# Side-chain replacements in a minibinder against a probable nicotinate-nucleotide adenylyltransferase

Target, from Marinilabiliaceae: MTHIGLLFGSFNPIHIGHLALANYMRETQAMDEIWLVVSPQNPFKISNDLTSGDQRLRMVQIALRNRPHYRACDVEMSMPVPSFTIDTLRVLEQQHPDVNFSLIMGTDIIQSIPQWRNGQEIVARYRLYVYPRPGYDLPDLEATPNVVVTDAPMLDVSSTFIRQHLKNGKDMCFYLPAGVDDYIREHALYSGAATSR

Starting binder, 79 residues: GYDLSHELDDATFKRIMAGLEREFNDTLAQAQDLGADIAKNGGTAASEKRLDELHARLQELWRMAQLAILRHEQWLANQ

Structure prediction before any mutation:
């Protein structure tokens, strides 16, 4: 069975931290592919960020170009919203019955699983690969048989940090994947100017 | 509810979106609290049904917010 690790995110924008994490997980956890699952646009967050789901998906595709084991995944774009992770997993399994899916998540997120729709089912059915986040200790949930704690390098890079500096006109070229910086500039993303979508 | 059957001017749109966001956040907090309680203490048929209702309401509020945006875009296009 093909083993695919799923990295969920808004990717607003995708950055080198996301790529490094995806690469680490694929190389160290026996994953055949990594899929970056791009969230749909949140209607309550249209404010000064103004990026559409299509633009975020395109930036992920640009970042992953020429990387055959890394894929942008748009499955949530055609699902009822807000998309609950259990529902996304069910759709992916229906579309890809020969794939074994696992989840990649940070220490900041793993504690919230009891609050997720069908969170107990997720922990019971899927392997969860946990990476450390600055300011978040490894959780006691290490004792669950499906949780794998990893030693992924902590890169303190966030999309929020990047968006704040781009809004202030700063060049963020080494925080952004090749081509993504050009896309942001060409479409005036994150500068405070509205983008239609 | 809100009347989303026609175009929304700027003032009405802002008011509706603020109301929808407040209810969404309140509903989300209730779902998170109930889900955590069920995980810690076990659920009943009633508490599981209530959690399903809260999740369904979140999806309804999200769709209403998307529709409000559409009605406002329609109004902007006619200015």
């Amino acid at each position: 069975m093909t083993h695919i690790g799923l990295l969920f995110g808004s990717f607003n924008p995708i950055h080198i931290g996301h790529l490094a994490l995806a690469n680490y997980m694929r190389e160290t956890q026996a994953m055949d592919e990594i899929w970056l699952v791009v969230s749909p646009q949140n209607p309550f967050k249209i404010s000064n960020d103004l990026t559409s789901g299509d633009q975020r998906l395109r930036m992920v595709q640009i970042a992953l170009r020429n990387r055959p084991h890394y894929r942008a995944c748009d499955v949530e774009m055609s699902m009822p919203v807000p998309s609950f992770t259990i529902d996304t997993l069910r759709v992916l399994e229906q579309q890809h019955p020969d794939v074994n899916f696992s989840l990649i998540m940070g220490t900041d997120i793993i504690q919230s699983i009891p609050q997720w729709r069908n969170g107990q089912e997720i922990v019971a059915r899927y392997r969860l690969y946990v990476y450390p986040r600055p300011g978040y200790d490894l959780p006691d949930l290490e004792a669950t048989p499906n949780v794998v704690v990893t030693d992924a390098p902590m890169l303190d890079v966030s999309s929020t940090f990047i968006r704040q500096h781009l809004k202030n006109g700063k060049d963020m070229c080494f925080y952004l994947p090749a081509g993504v910086d050009d896309y942001i500039r060409e479409h005036a993303l994150y500068s405070g100017a509205a983008t239609s979508r | 509810g809100y009347d989303l059957s026609h175009e929304l001017d700027d003032a009405t749109f802002k008011r509706i979106m603020a109301g929808l966001e407040r209810e969404f956040n309140d509903t989300l907090a209730q779902a998170q609290d109930l889900g955590a309680d069920i995980a810690k203490n076990g659920g009943t048929a009633a508490s599981e049904k209530r959690l399903d209702e809260l999740h369904a309401r979140l999806q309804e509020l999200w769709r209403m917010a998307q529709l409000a945006i559409l009605r406002h875009e329609q109004w902007l296009a006619n200015q």

The site lay mainly on loops of the target. Binder helix 1 gathered M17, L20, E21 and F24 around target F44 and placed Q32 against target Q115. Helix 2 ran from target F84 and R117, across V81 and P82, to P43 and I46.

All structures and effects on binding were inferred from computational predictions, and none was measured. Each step altered the working design, meaning the best variant up to that point, and was compared with it.

## Step 1: F to Y at position 24 and A to L at position 65

Replacing F with Y at position 24 and A with L at position 65 was predicted to hurt binding severely. Binder F24 had rested on target F44 and P82, and binder A65 on target P43 and F44. Both replacements added bulk there, but the variant could not be placed reliably on the target, and neither was kept.

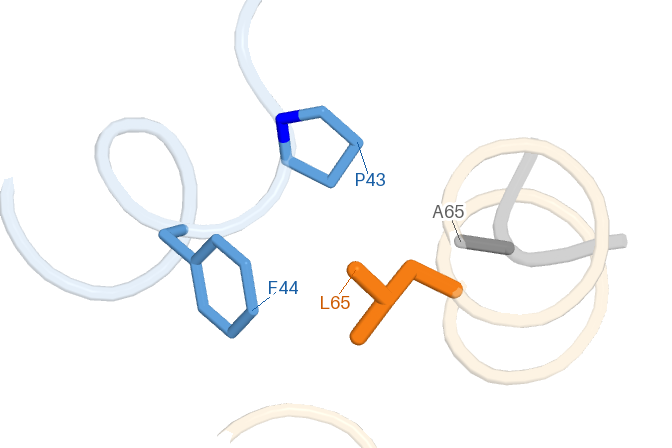
A to L at position 65 is shown with target P43 and F44, with the old side chain gray, the new one orange and target residues blue. Throughout, dashed lines are the polar contacts of just the one model drawn; the text goes by what most predictions agree on, which may be fewer bonds.

## Step 2: A to L at position 65

Swapping A to L at position 65 alone was expected to leave a far weaker binder. Again no dependable bound arrangement emerged, so leucine was sufficient for a large loss. Alanine probably let helix 2 approach target P43 and F44 more closely than leucine could, and it was retained.

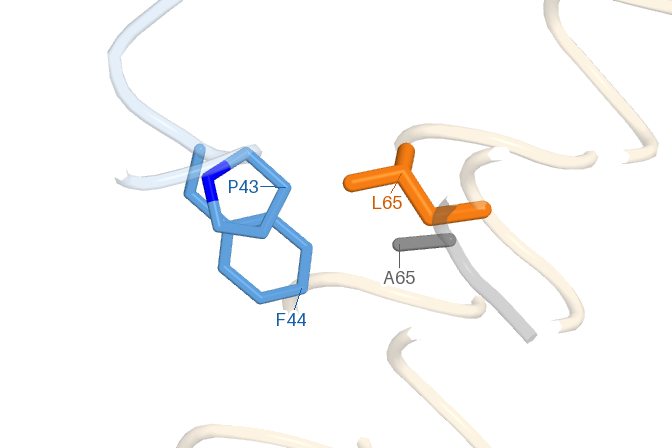
The single replacement of A to L at position 65 is shown beside target P43 and F44.

## Step 3: G to S at position 35

For this binder, G to S at position 35 helped predicted binding and entered the working design. Glycine in helix 1 had only grazed target P114. Serine lay against target Q115, and the backbones of binder A36 and target P114 became hydrogen-bonded. Serine may also have steadied the helix, being less flexible than glycine.

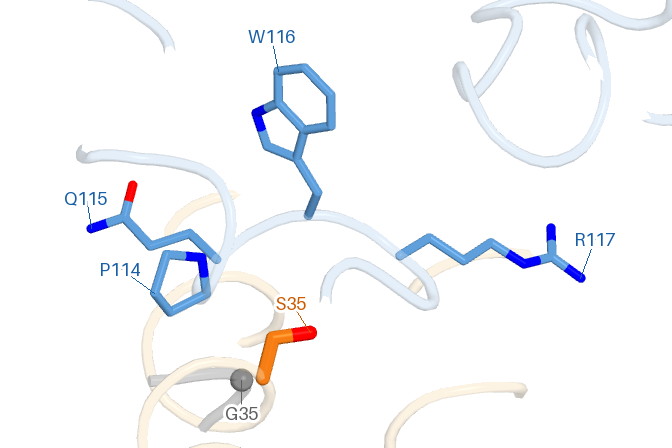
G to S at position 35 is shown with target P114, Q115, W116 and R117.

## Step 4: Q to E at position 32

Q to E at position 32 was likely a wash, according to the prediction, and was not kept. Both side chains leaned on target Q115, suggesting that their shared shape mattered more there than charge.

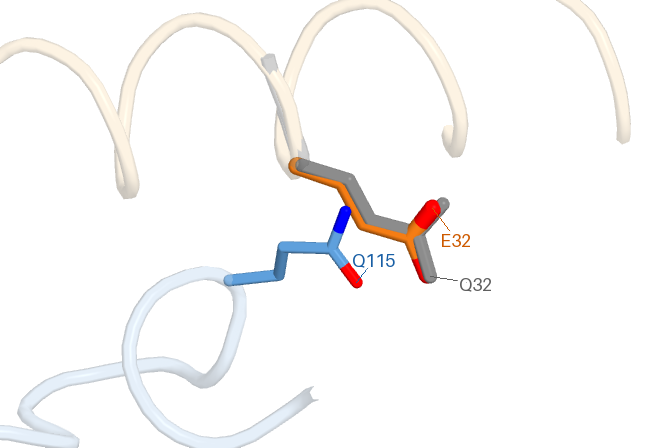
Q to E at position 32 is shown beside target Q115.

## Step 5: A to F at position 39

Under A to F at position 39, computed affinity went up, and the replacement was carried forward. Alanine in helix 1 had contacted target P114 and Q120, while phenylalanine also reached G119 and L141. The ring plausibly buried nonpolar surface that a methyl group had left uncovered.

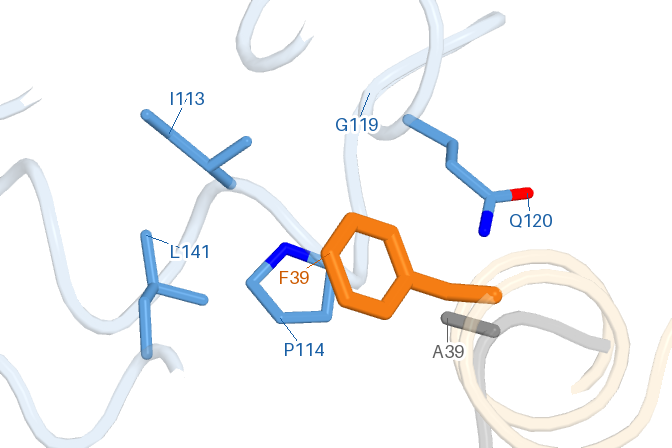
A to F at position 39 is shown among target I113, P114, G119, Q120 and L141.

## Step 6: A to V at position 36

When the binder took on A to V at position 36, the modelled result was essentially no change in binding. Valine preserved the backbone hydrogen bond with target P114 and added packing against P114 and Q115. The extra contact brought no evident benefit, so alanine stayed.

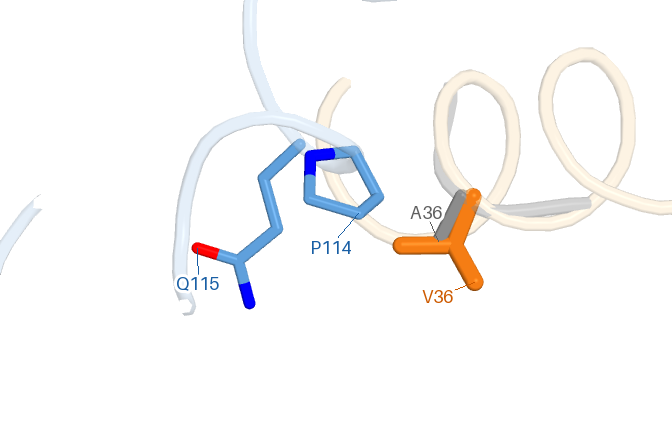
A to V at position 36 is shown with target P114 and Q115.

## Step 7: S to D at position 35

The S to D replacement at position 35 was predicted to hurt binding and was dropped. Aspartate kept serine's contact with target Q115 and also met W116. The cost of partly burying a charged group may have outweighed the added contact.

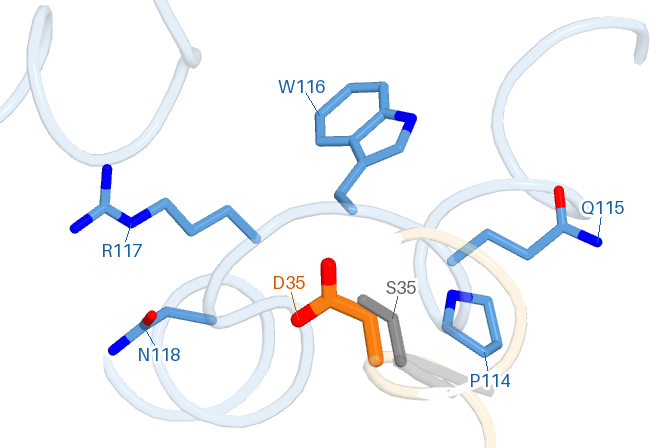
S to D at position 35 is shown against target residues P114 through N118.

## Step 8: F to Y at position 39

Swapping F to Y at position 39 was expected to leave an equally good binder. Tyrosine still covered target P114, G119 and Q120, but touched V123 in place of L141. Either aromatic ring appeared to suit this patch, and phenylalanine remained.

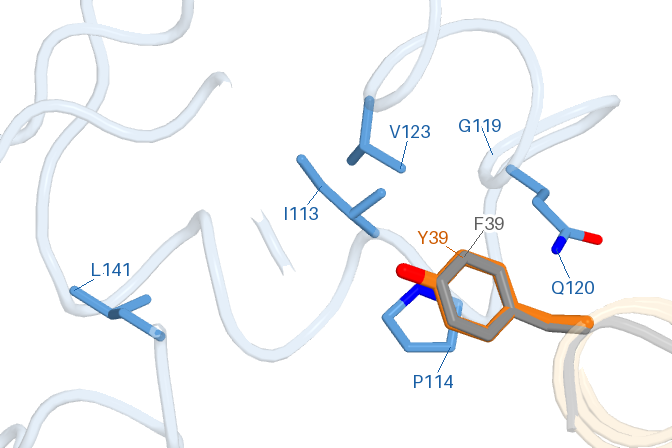
F to Y at position 39 is shown among target I113, P114, G119, Q120, V123 and L141.

## Step 9: Q to S at position 32 and E to W at position 73

Together, Q to S at position 32 and E to W at position 73 hindered predicted binding and were discarded. Binder S32 still met target Q115, and neither residue at position 73 engaged the target consistently. Binder S35 even gained hydrogen bonds to the backbone of target P114 and W116. The contacts did not explain the loss or single out either replacement.

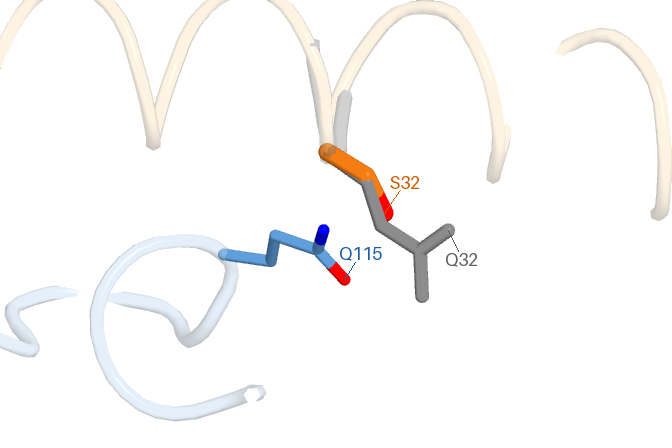
Q to S at position 32 is shown beside target Q115.

## Step 10: H to Y at position 55

H to Y at position 55 likely made little difference to modelled binding, and histidine stayed. Both rings lay against target F84 and R117, with tyrosine adding a hydrogen bond to the R117 backbone. Such bonds can yield little when they merely replace bonds to water.

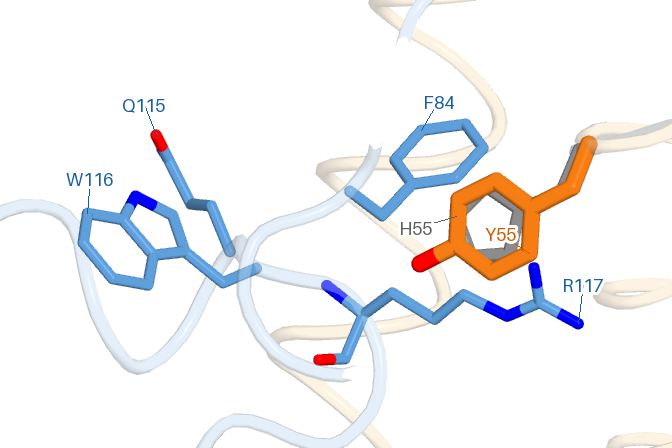
H to Y at position 55 is shown with target F84, Q115, W116 and R117.

## Step 11: I to L at position 69

Under I to L at position 69, computed affinity held steady. Isoleucine in helix 2 had contacted target P43 and I46, whereas leucine kept only I46. The exact branching of this nonpolar side chain seemed unimportant, and isoleucine was retained.

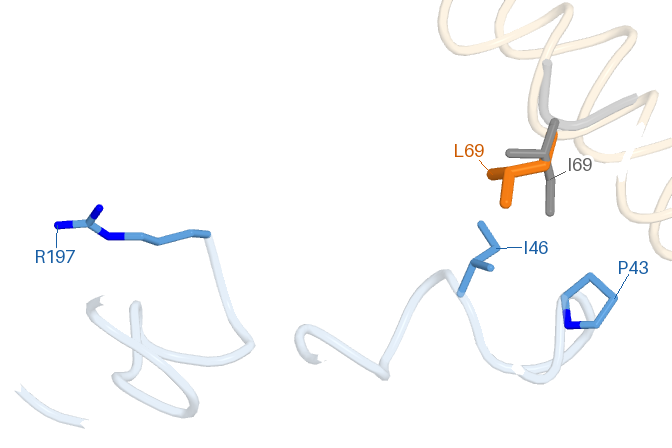
I to L at position 69 is shown with target P43, I46 and R197.

## Step 12: L to I at position 76

With L to I at position 76, the predicted result was no appreciable change in binding. Leucine, near the end of helix 2, had only brushed target R197, and isoleucine made no lasting contact. The position appeared peripheral and was left as leucine.

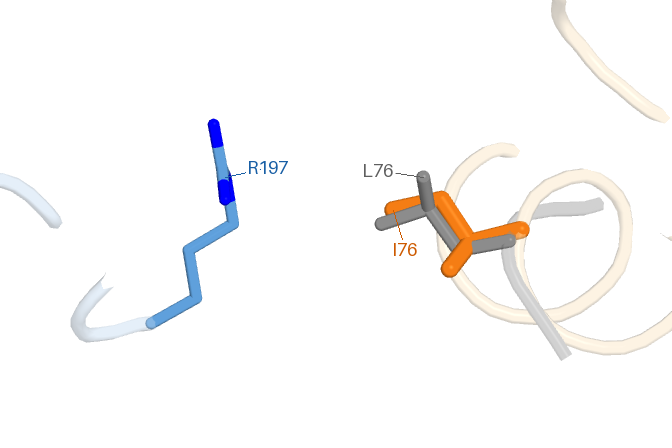
L to I at position 76 is shown with target R197.

## Step 13: F to I at position 39 and L to A at position 58

Combining F to I at position 39 with L to A at position 58 was predicted to hurt binding greatly, and neither was adopted. Binder I39 kept target P114 and Q120 but lost G119 and L141. Binder L58 had lightly touched target P82 and F84, while alanine grazed only P82.

Shrinking both side chains probably removed useful nonpolar packing, though their shares could not be separated. New hydrogen bonds from binder S35 to the backbone of target P114 and W116 did not compensate.

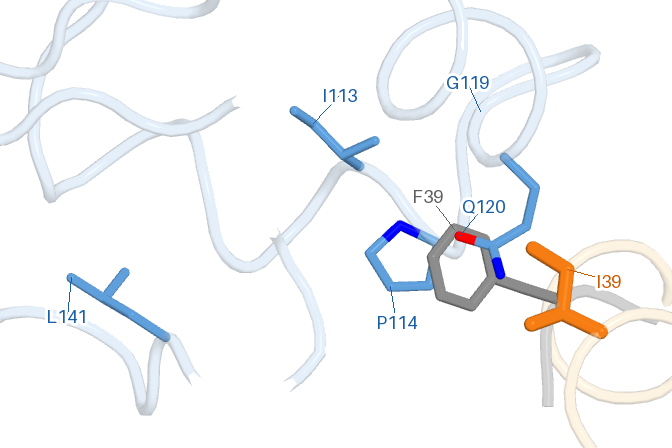
F to I at position 39 is shown among target I113, P114, G119, Q120 and L141.

## Step 14: F to N at position 24 and L to A at position 61

Swapping F to N at position 24 and L to A at position 61 was expected to leave binding about as strong. Binder N24 kept target F44 but lost P82, and position 61 remained in marginal contact with F44. Binder W62 newly settled against F44, perhaps offsetting the lost bulk. The pair was not carried forward.

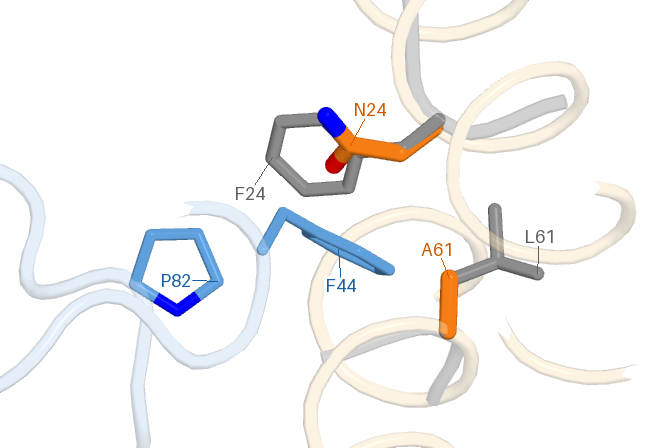
F to N at position 24 and L to A at position 61 are shown with target F44 and P82.

## Step 15: Q to W at position 66

For this binder, Q to W at position 66 was computed to be binding-neutral. Glutamine had rested on target P43, and tryptophan extended to Q41 and I46 as well. The broader coverage gave no clear advantage, so glutamine stayed.

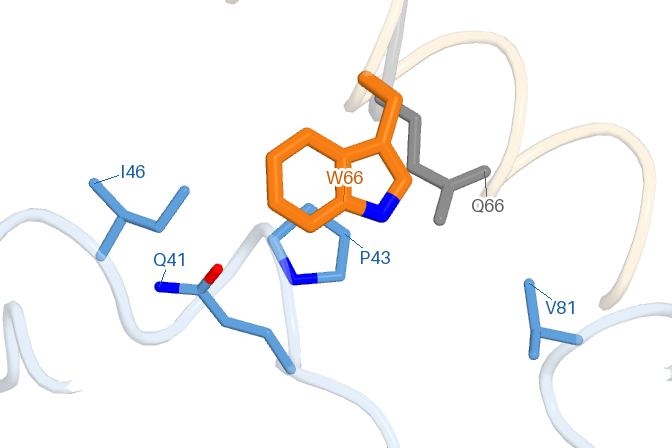
Q to W at position 66 is shown with target Q41, P43, I46 and V81.

## Step 16: E to Q at position 21

E to Q at position 21 was predicted to be a wash and was not kept. Both residues lay against target F44, so the contact probably depended on their similar carbon chains more than on charge.

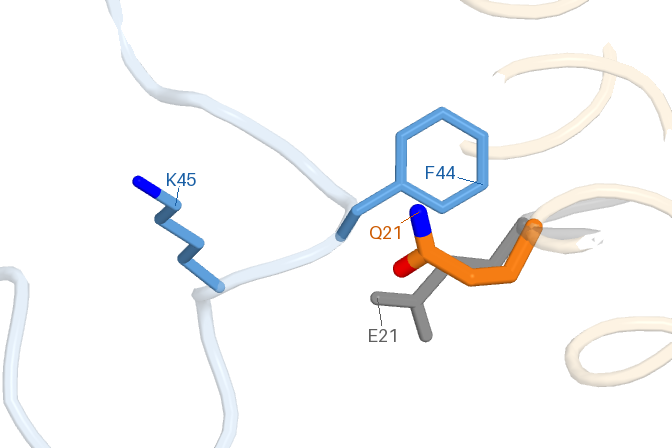
E to Q at position 21 is shown beside target F44 and K45.

## Step 17: A to L at position 36

Under A to L at position 36, modelled affinity stayed level, and alanine remained. Leucine added packing on target P114 and preserved the backbone hydrogen bond to it. As with valine, this suggested that the position contributed mainly through its backbone.

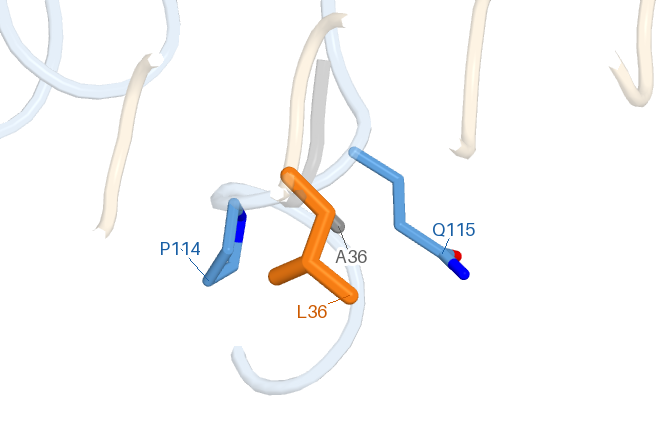
A to L at position 36 is shown with target P114 and Q115.

## Step 18: L to S at position 51 and W to N at position 62

When the binder took on L to S at position 51 and W to N at position 62, predicted binding improved, and both entered the working design. Position 51 had no stable target contact before or after. Binder N62 kept tryptophan's contacts with target P43, V81 and P82 but lost N42.

Nearby, binder L58 settled onto target P82, binder Q59 shifted its packing from target P82 to P80, and binder I69 lost target I46. Helix 2 may have seated better without the bulky ring, but neither replacement was tested alone.

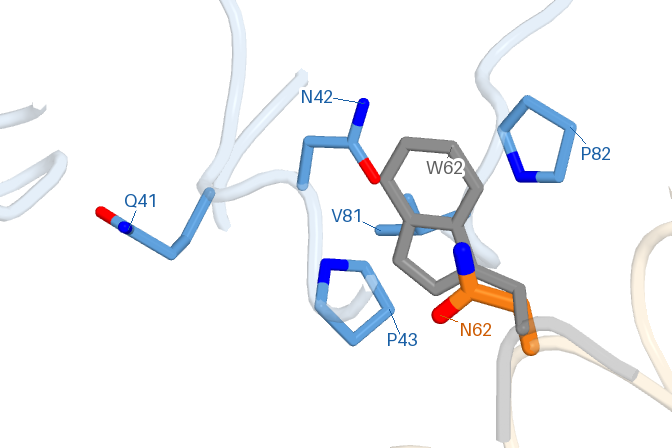
W to N at position 62 is shown with target Q41, N42, P43, V81 and P82.

## The resulting design

Best design overall: GYDLSHELDDATFKRIMAGLEREFNDTLAQAQDLSADIFKNGGTAASEKRSDELHARLQELNRMAQLAILRHEQWLANQ

This design carried S35, F39, S51 and N62 and was predicted to bind far better than the start. Its confidently modelled interface included a salt bridge from binder D52 to target R117 and a hydrogen bond from binder Q59 to the backbone of target P82.

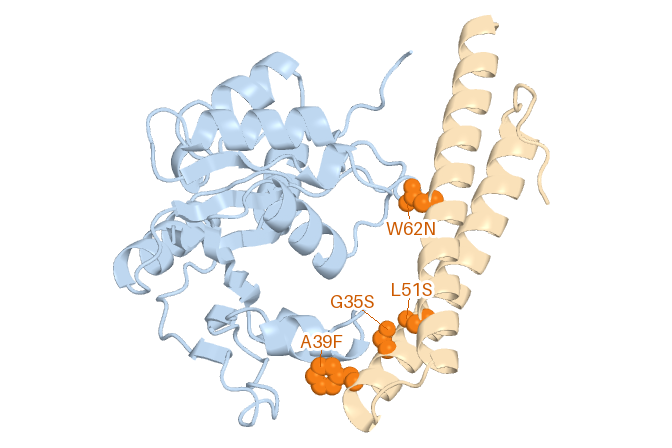
The whole complex is shown with the target pale blue, the binder pale orange and side chains that differ from the start as orange spheres.

## What the target wants from a binder

Along the target stretch from P114 to Q120, the predictions favored a small, uncharged serine at binder position 35 and an aromatic ring at 39. Between them, position 36 supplied a backbone hydrogen bond whether it held alanine, valine or leucine.

Elsewhere, binder M17, L20, E21 and F24 covered target F44, while binder D52, H55, L58 and Q59 engaged the surface formed by target P80, P82, F84 and R117. The predictions favored a compact alanine at binder position 65, and asparagine over tryptophan at 62 when paired with serine at 51.

They argued against leucine at 65, aspartate at 35, shrinking 39 and 58 together, and combining serine at 32 with tryptophan at 73. Larger side chains at 36, 55 and 66 added contacts without improving predicted binding.